Side-chain swaps in a minibinder against a parabasalid Impact N-terminal domain protein

The starting design was an 88-residue minibinder that laid two helices against an Impact N-terminal domain-containing protein from Parabasalia, with the second helix supplying most of the contacts. However reasonable they may look, the structures and binding effects described here were all computed, not measured.

Target sequence, possibly a single domain of the protein: MAYCLDDPPEIFTGEPFTEKKSKFQAYCAKCESIQDVCLFRDTLLDNPKIEQATHNILAYITPEEEGFDDDGETHAGTQVLQMMQLAGAKDCAVMVSRWFGGVLLHGDRFRIINTMALNVLKDNGFIPEKNEKDGKKDEKAGKGKKGKKK

Starting binder sequence: MSEEEKRRLIEELKDEAEYAFENFLANQADKLSRIRAKLAEGSEESLRFAERLYGYMMRKFFNFMEEYSEIWRHISELERELEREEEQ

Computed backbone of the complex, before any changes:
């Protein structure tokens, strides 16, 4: 029993969502390597219900690389990855599963997918908290003397 | 929906269908490549993984056909509506 293989990733499950008979479910895990991402995906696909989903959209950011597999939901993987990059997610993977209900959702499906991916990552601590101001902190670097007229 | 809005939706649906088809082919080619790699490894575990991935590949085919046919059914319905309106 190999040490690395004895510790499958802890998988966090988000709240399910249903819209026009389509069901959505999000999952995430800490992933520090591509091997972790593969284990995350393979573990989820061992569940027959997830394996049977119409789309299992994957996105990940690890120290080695970042990427996606939209699993047939065109554009969704890229959009989830872009959201993760903008939110500052690191060392994680997310999967959003969709079971098509027979009714096209058109553009609404992308907003749902991105929201669910963001929420499961945020709720489980993969989105950094901002304790300092972003990109506008350069004014505090000026510790030069302020001329006071005396 | 106006006739102009129907024509635009038809064009958008056709573009979506074309892109979905190209994406489907790319995704299936990737799965096939992964299957071939596992077969080359040859271990019992790799062969079982390849069998499962093949089953998943076939599931994606049926998933694609279901959604793709719904797009084209919608296109056809809109086209028939436009034809009836032009005859009036």
């Amino acid at each position: 029993m190999a040490y690395c293989l004895d510790d499958p990733p802890e998988i966090f499950t988000g709240e399910p969502f249903t819209e026009k008979k389509s069901k959505f479910q999000a999952y995430c895990a800490k992933c520090e390597s591509i091997q972790d991402v593969c284990l995350f995906r393979d573990t989820l696909l061992d569940n027959p219900k997830i394996e049977q989903a119409t789309h299992n959209i994957l996105a990940y950011i690890t120290p080695e690389e970042e990427g996606f597999d939209d699993d047939g939901e065109t554009h969704a993987g890229t959009q989830v990855l872009q959201m993760m990059q903008l939110a500052g997610a690191k060392d994680c993977a997310v999967m959003v599963s969709r079971w098509f209900g027979g009714v096209l959702l058109h553009g609404d499906r992308f907003r749902i997918i991105n929201t669910m991916a963001l929420n499961v990552l945020k709720d489980n601590g993969f989105i950094p908290e901002k304790n300092e101001k972003d990109g506008k902190k350069d004014e505090k670097a000026g510790k030069g003397k302020k001329g006071k007229k005396k | 929906m106006s006739e102009e809005e129907k024509r635009r939706l038809i064009e958008e649906l056709k573009d979506e269908a074309e892109y979905a088809f190209e994406n489907f082919l790319a995704n299936q080619a990737d799965k096939l490549s992964r299957i071939r790699a596992k077969l080359a490894e040859g271990s019992e575990e790799s062969l079982r993984f390849a069998e499962r991935l093949y089953g998943y590949m076939m599931r994606k085919f049926f998933n694609f056909m279901e959604e793709y046919s719904e797009i084209w059914r919608h296109i056809s319905e809109l086209e028939r509506e436009l034809e009836r309106e032009e005859e009036q």

Along helix 2, binder Y56, R59, K60, N63 and E67 met a largely polar surface formed by target residues E51 to N56 and D71, while binder E66, E70 and I71 lay against target F100 or L104. On helix 1, binder E16 paired with target R109, and binder N23 and N27 hydrogen-bonded to target D70. Each trial applied one or more swaps to the best binder so far, called the reference.

Trial 1 made the swap R59→A in helix 2. The arginine had formed a salt bridge and a backbone hydrogen bond with target E51 and rested against target Q52. In our computational screen, the swap was predicted to weaken binding greatly. No reliable pose emerged, probably because alanine has neither the reach nor the charge to keep those contacts.

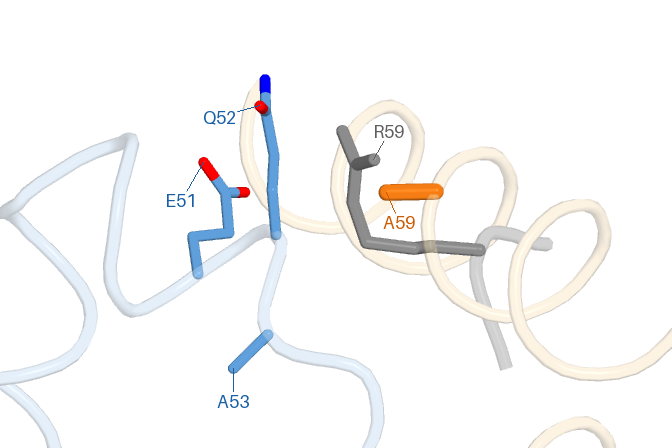
R59→A beside target E51, Q52 and A53, with the old side chain in gray, the new one in orange and target residues in blue. In every panel, a dashed line is a polar contact in that particular model; only those that persist from model to model count as bonds in the text.

Trial 2 introduced E16→N in helix 1, where the glutamate had formed a salt bridge with target R109. As modeled, the swap appeared to impair binding severely. The binder could not be placed with confidence, suggesting that a shorter, neutral side chain could not hold the arginine.

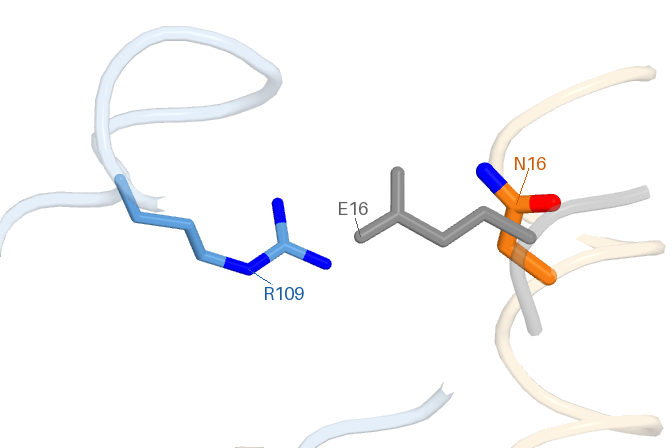
E16→N beside target R109.

Trial 3 changed the same partner of target R109 with E16→Q. Predicted affinity stood far below that of the reference, and the pose was again uncertain. Glutamine has nearly the size and shape of glutamate, so the missing negative charge was the likely cause.

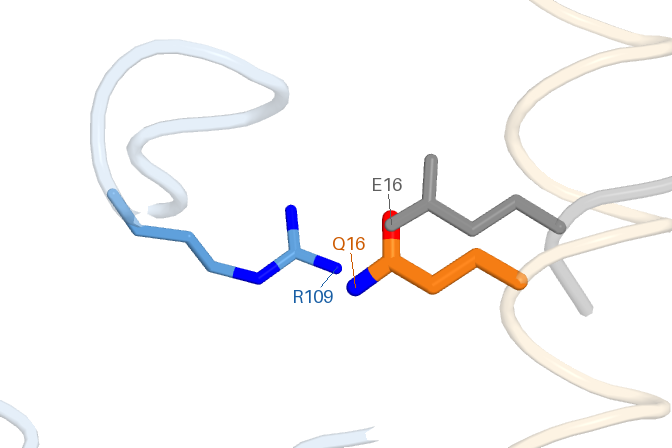
E16→Q beside target R109.

Trial 4 made G55→R at a helix 2 position with no steady contact to the target. The swap was predicted to strengthen binding, and this design became the reference. The arginine found no lasting partner either, so the contacts did not explain the gain. Replacing a flexible glycine may have stabilized the helix next to binder Y56.

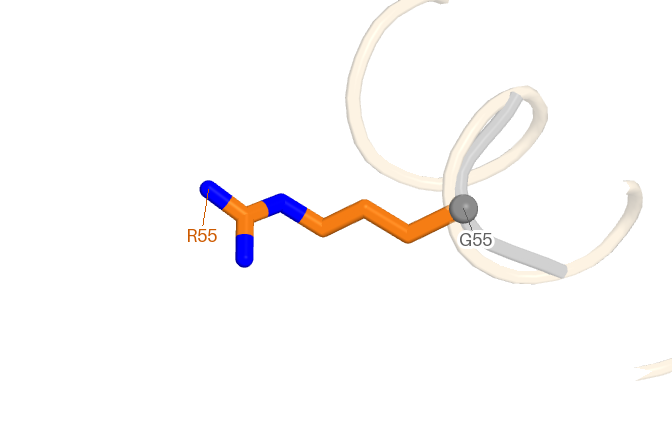
G55→R, with no target residue near enough to be drawn.

Trial 5 combined Y19→G + A26→R in helix 1. In the reference, the tyrosine only grazed target T74 and H75, and the alanine had no consistent contact. The modeled pair appeared to enhance binding, and both swaps were carried forward. Binder G19 remained marginally in touch with target T74, and binder R26 just reached target D70. A positive charge near that acidic loop may have helped, but neither swap was tested alone.

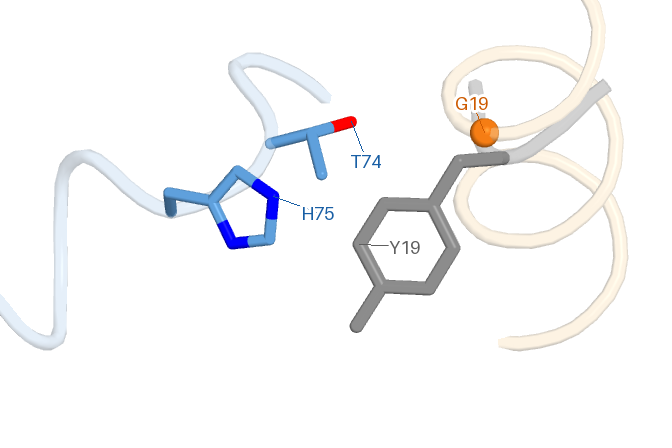
Y19→G beside target T74 and H75.

Trial 6 applied R59→A + F62→E to helix 2. The arginine had paired with target E51 and leaned on target Q52, whereas the phenylalanine had no regular partner on the target. Computed affinity stood below that of the reference. Neither new residue engaged the target, and binder N23 lost its hydrogen bond to target D70. As in trial 1, removal of the salt bridge probably contributed.

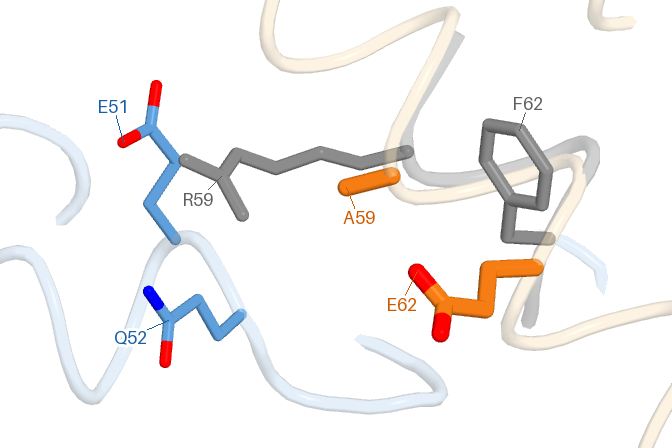
R59→A + F62→E, with target E51 and Q52.

Trial 7 made K60→H in the middle of helix 2. The lysine had hydrogen-bonded to the backbone of target A53 and T54 and lain against target D71 in a salt bridge. The screen predicted much weaker binding and gave no dependable pose. Histidine, being shorter, stiffer and mostly uncharged, presumably could not serve both the backbone and the carboxylate.

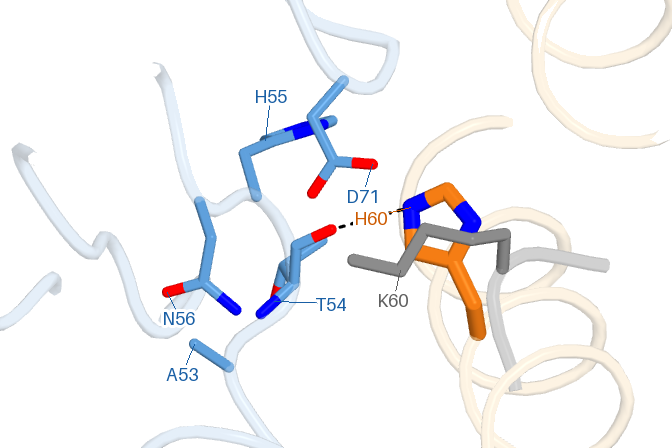
K60→H among target A53, T54, H55, N56 and D71.

Trial 8 paired E51→I + F64→Q in the binder's second helix, where neither original residue touched the target steadily. In the model, the pair appeared to impair binding severely. No convincing placement was found, leaving no contacts from which to judge the part played by each swap.

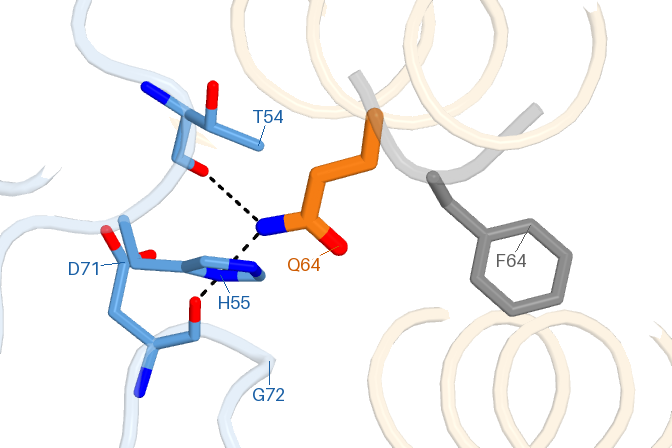
F64→Q near target T54, H55, D71 and G72.

Trial 9 applied E16→Q to the updated reference, in which the glutamate still bridged to target R109. Expected affinity fell below that of the reference. The glutamine only brushed the arginine, consistent with a need for charge at this position.

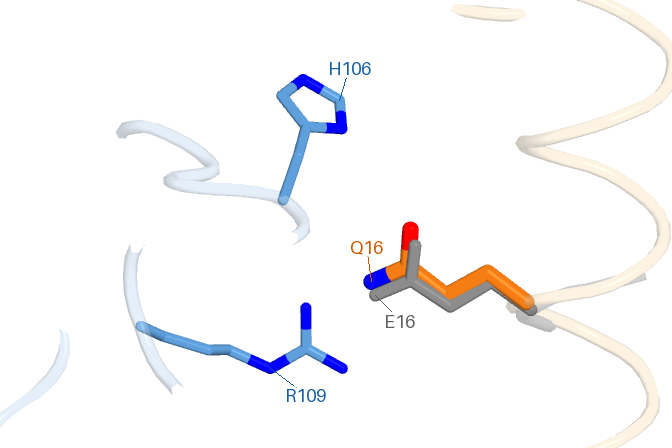
E16→Q beside target H106 and R109.

Trial 10 combined E16→Q + F64→Q, replacing the partner of target R109 and a phenylalanine without stable target contacts. Our screen predicted that the pair would weaken binding greatly. Binder Q16 lay against target R109 without a salt bridge, and binder Q64 hydrogen-bonded to the backbone of target T54. Further contacts appeared with target Q52, H75 and L104, but binder N23 let go of target D70 and T74. The additions apparently did not make up for the losses.

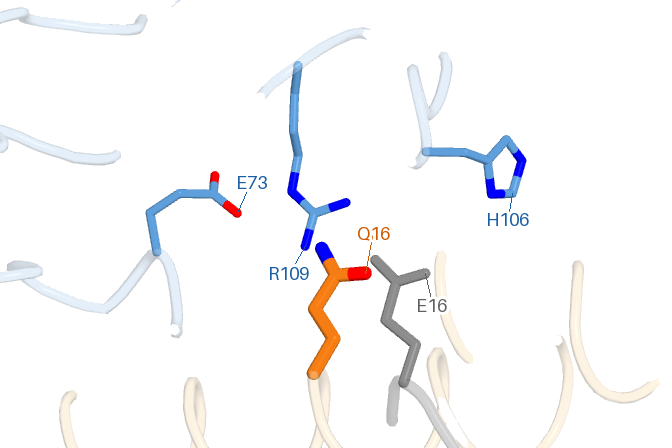
E16→Q with target E73, H106 and R109.

Trial 11 made N27→Y in helix 1, where the asparagine had hydrogen-bonded to target D70. The modeled swap appeared to harm binding greatly, and the complex had no well-defined pose. A bulky ring may have fitted poorly against a loop that the small amide could approach closely.

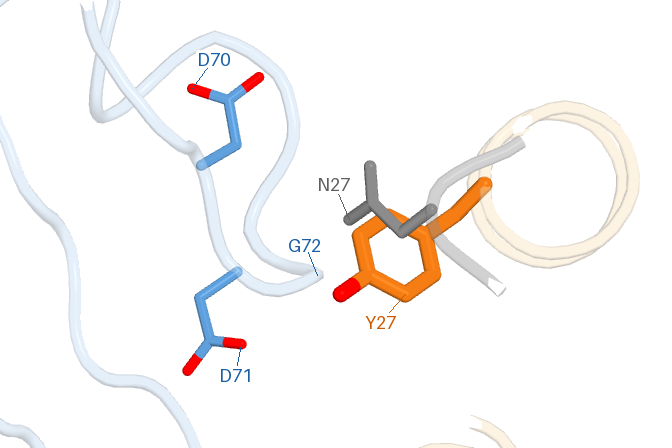
N27→Y beside target D70, D71 and G72.

Trial 12 tested F64→Q alone, at a helix 2 site with no persistent target contact. Predicted affinity stood far below that of the reference. The glutamine hydrogen-bonded to target H55 and to the backbone of target T54 and D71. However, binder N23 and N27 lost their bonds to target D70, and binder K60 no longer rested against target D71. The phenylalanine may have supported the arrangement of its neighbors, and the new hydrogen bonds may have done little more than repay the cost of removing an amide from water.

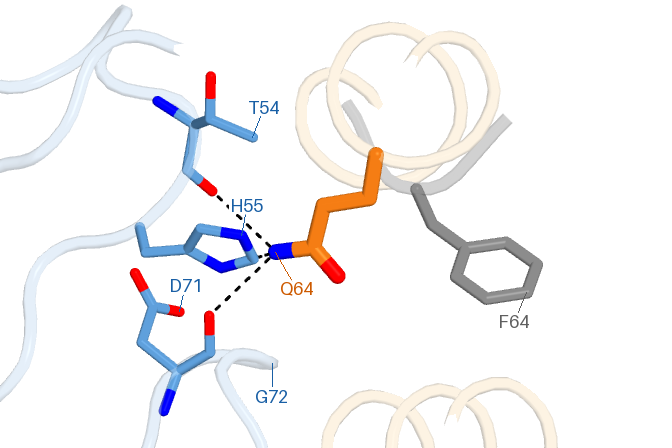
F64→Q with target T54, H55, D71 and G72.

Trial 13 introduced H74→V farther along helix 2, where the histidine had lightly touched target L104 and H106. The swap was predicted to strengthen binding and was kept in the new reference. The valine packed against target L104, next to binder I71. A compact nonpolar side chain probably suited that leucine better than a polar ring did.

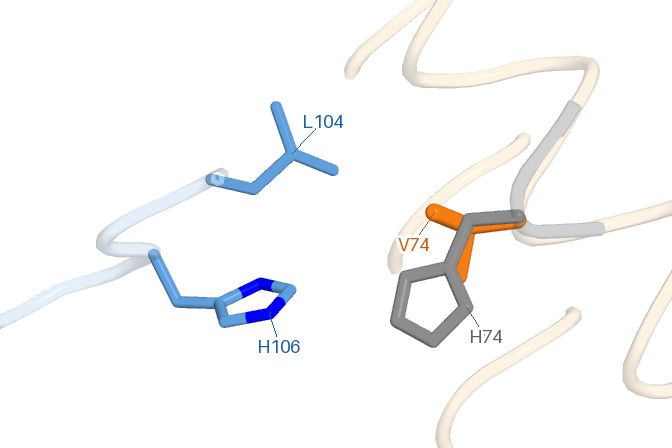
H74→V beside target L104 and H106.

Trial 14 applied F62→E + F64→Q to two helix 2 phenylalanines, neither in steady contact with the target. As modeled, the pair appeared to impair binding severely. Binder E62 found no partner, while binder Q64 bonded to the backbone of target T54 and D71. Binder N27 and K31 also gained contacts with target D71, but binder K60 lost its salt bridge to that residue and its bond to target T54. Disturbance of this lysine plausibly outweighed the gains.

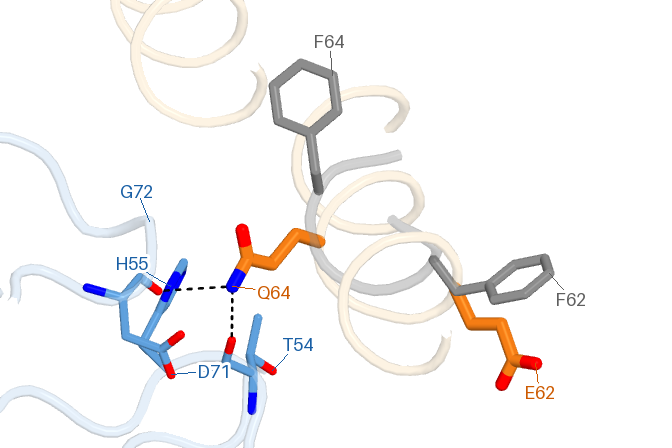
F62→E + F64→Q, with target T54, H55, D71 and G72.

Trial 15 made F64→Q alone in the reference carrying V74, where the phenylalanine still lacked a regular target contact. Computed affinity lay far below that of the reference. The glutamine made the same hydrogen bonds as in trial 12. Binder K60 traded its backbone bond with target T54 for one with target E51 and stopped packing against target D71, and binder N23 released target D70. The new amide again seemed to unsettle the surrounding network.

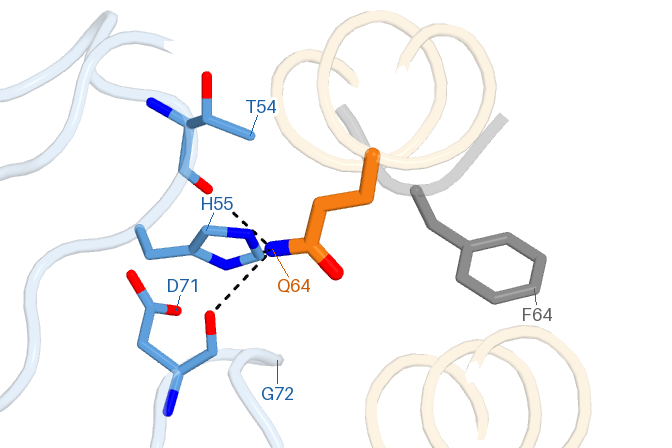
F64→Q beside target T54, H55, D71 and G72.

Trial 16 made E16→Q in that same reference, at the salt bridge to target R109. The screen predicted a large loss of binding. The glutamine still lay against the arginine, but binder N23 lost its hold on target D70 and T74, while binder N63 gained a backbone bond to target Q52. Contact without charge appeared to be a poor substitute for the ion pair.

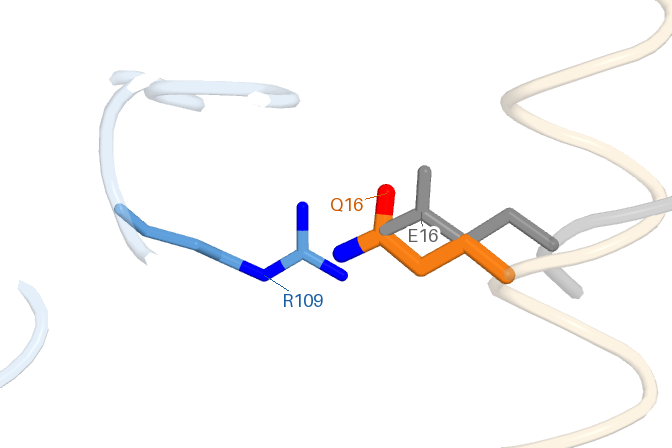
E16→Q next to target R109.

Trial 17 combined D30→K + F64→Q, one in each helix, at positions with no sustained target contact. The modeled pair appeared to damage binding greatly and yielded no trustworthy pose. F64→Q had been enough to cause a large predicted loss by itself, so the effect of D30→K remained unknown.

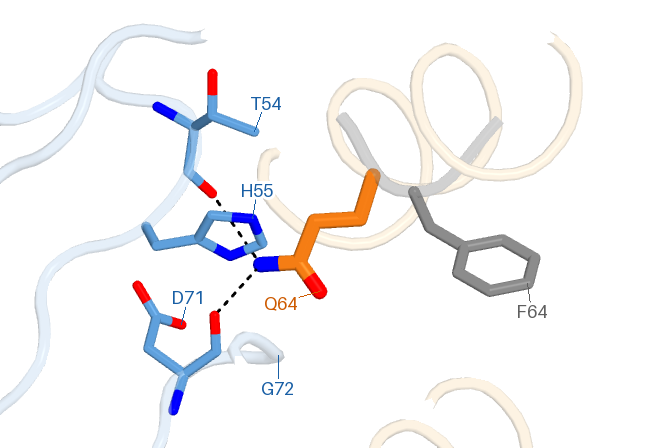
F64→Q near target T54, H55, D71 and G72.

Trial 18 applied Y56→I + V74→L to helix 2. The tyrosine had nestled against target L45, E51 and D71 and hydrogen-bonded to target N56 and D71, and the valine had sat against target L104. Predicted affinity stood far below that of the reference, with no settled pose. Isoleucine lacks both the ring and the hydroxyl of tyrosine, which offered a likely explanation, although the two swaps were not separated.

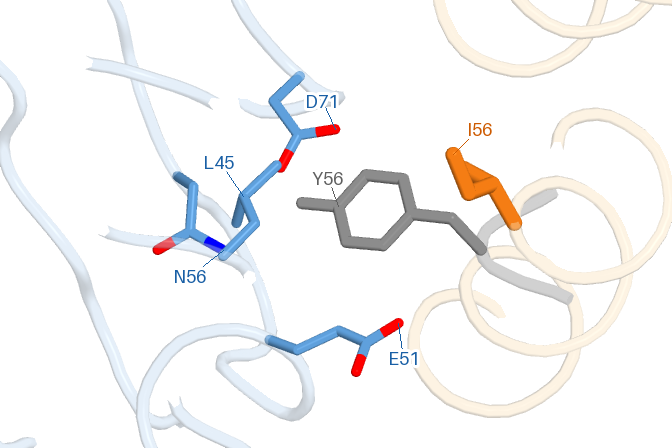
Y56→I among target L45, E51, N56 and D71.

Trial 19 paired I35→K + S43→T, in helix 1 and the following loop, where neither residue had a steady target contact. The pair was predicted to weaken binding greatly. The new side chains did not engage the target either, yet the binder shifted. Binder N23 left target D70 and T74 for target G72, and binder N63 gained a backbone bond to target Q52. The effect was probably indirect, perhaps through altered packing within the binder.

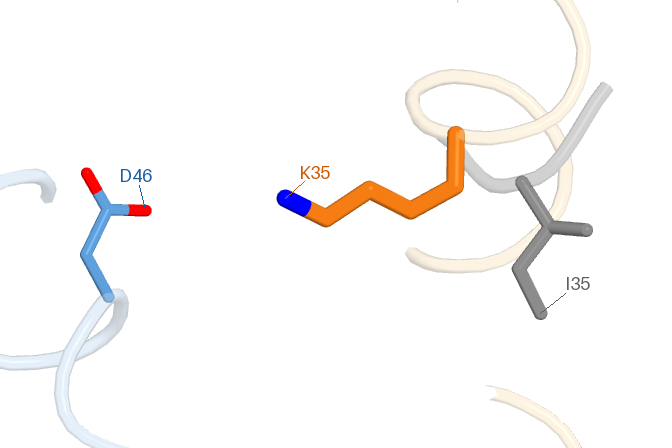
I35→K with target D46, the old binder being laid onto the new pose.

The best design overall came from trial 13 and carried Y19→G + A26→R + G55→R + H74→V. It was predicted to bind far better than the starting design, and its interface was modeled with confidence.

Final binder sequence: MSEEEKRRLIEELKDEAEGAFENFLRNQADKLSRIRAKLAEGSEESLRFAERLYRYMMRKFFNFMEEYSEIWRVISELERELEREEEQ

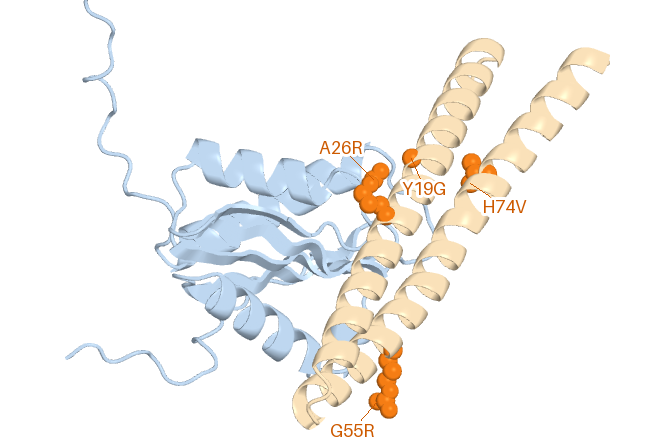
The whole final complex, with the target in pale blue, the binder in pale orange and the side chains that differ from the start as orange spheres.

Taken together, the predictions favored a binder that preserved the charged and hydrogen-bonded center of the interface. That meant an acidic residue at binder position 16 for target R109, and long basic residues at 59 and 60 for target E51, D71 and the nearby backbone. Small amides at binder positions 23 and 27 suited the loop around target D70, and tyrosine at binder position 56 offered both packing and hydrogen bonds. Binder R52, N63 and E67 also held the target, at its D46, its A53 and T54, and its H55 and R98 respectively, but were never varied.

The predicted gains came from around this center: a compact nonpolar residue at binder position 74 against target L104, arginine in place of glycine at binder position 55, and the binder pair G19 and R26. The predictions disfavored neutralizing the salt bridges at binder positions 16, 59 and 60, placing a bulky ring at 27, and exchanging phenylalanine 64 for glutamine, even when that added hydrogen bonds to the target.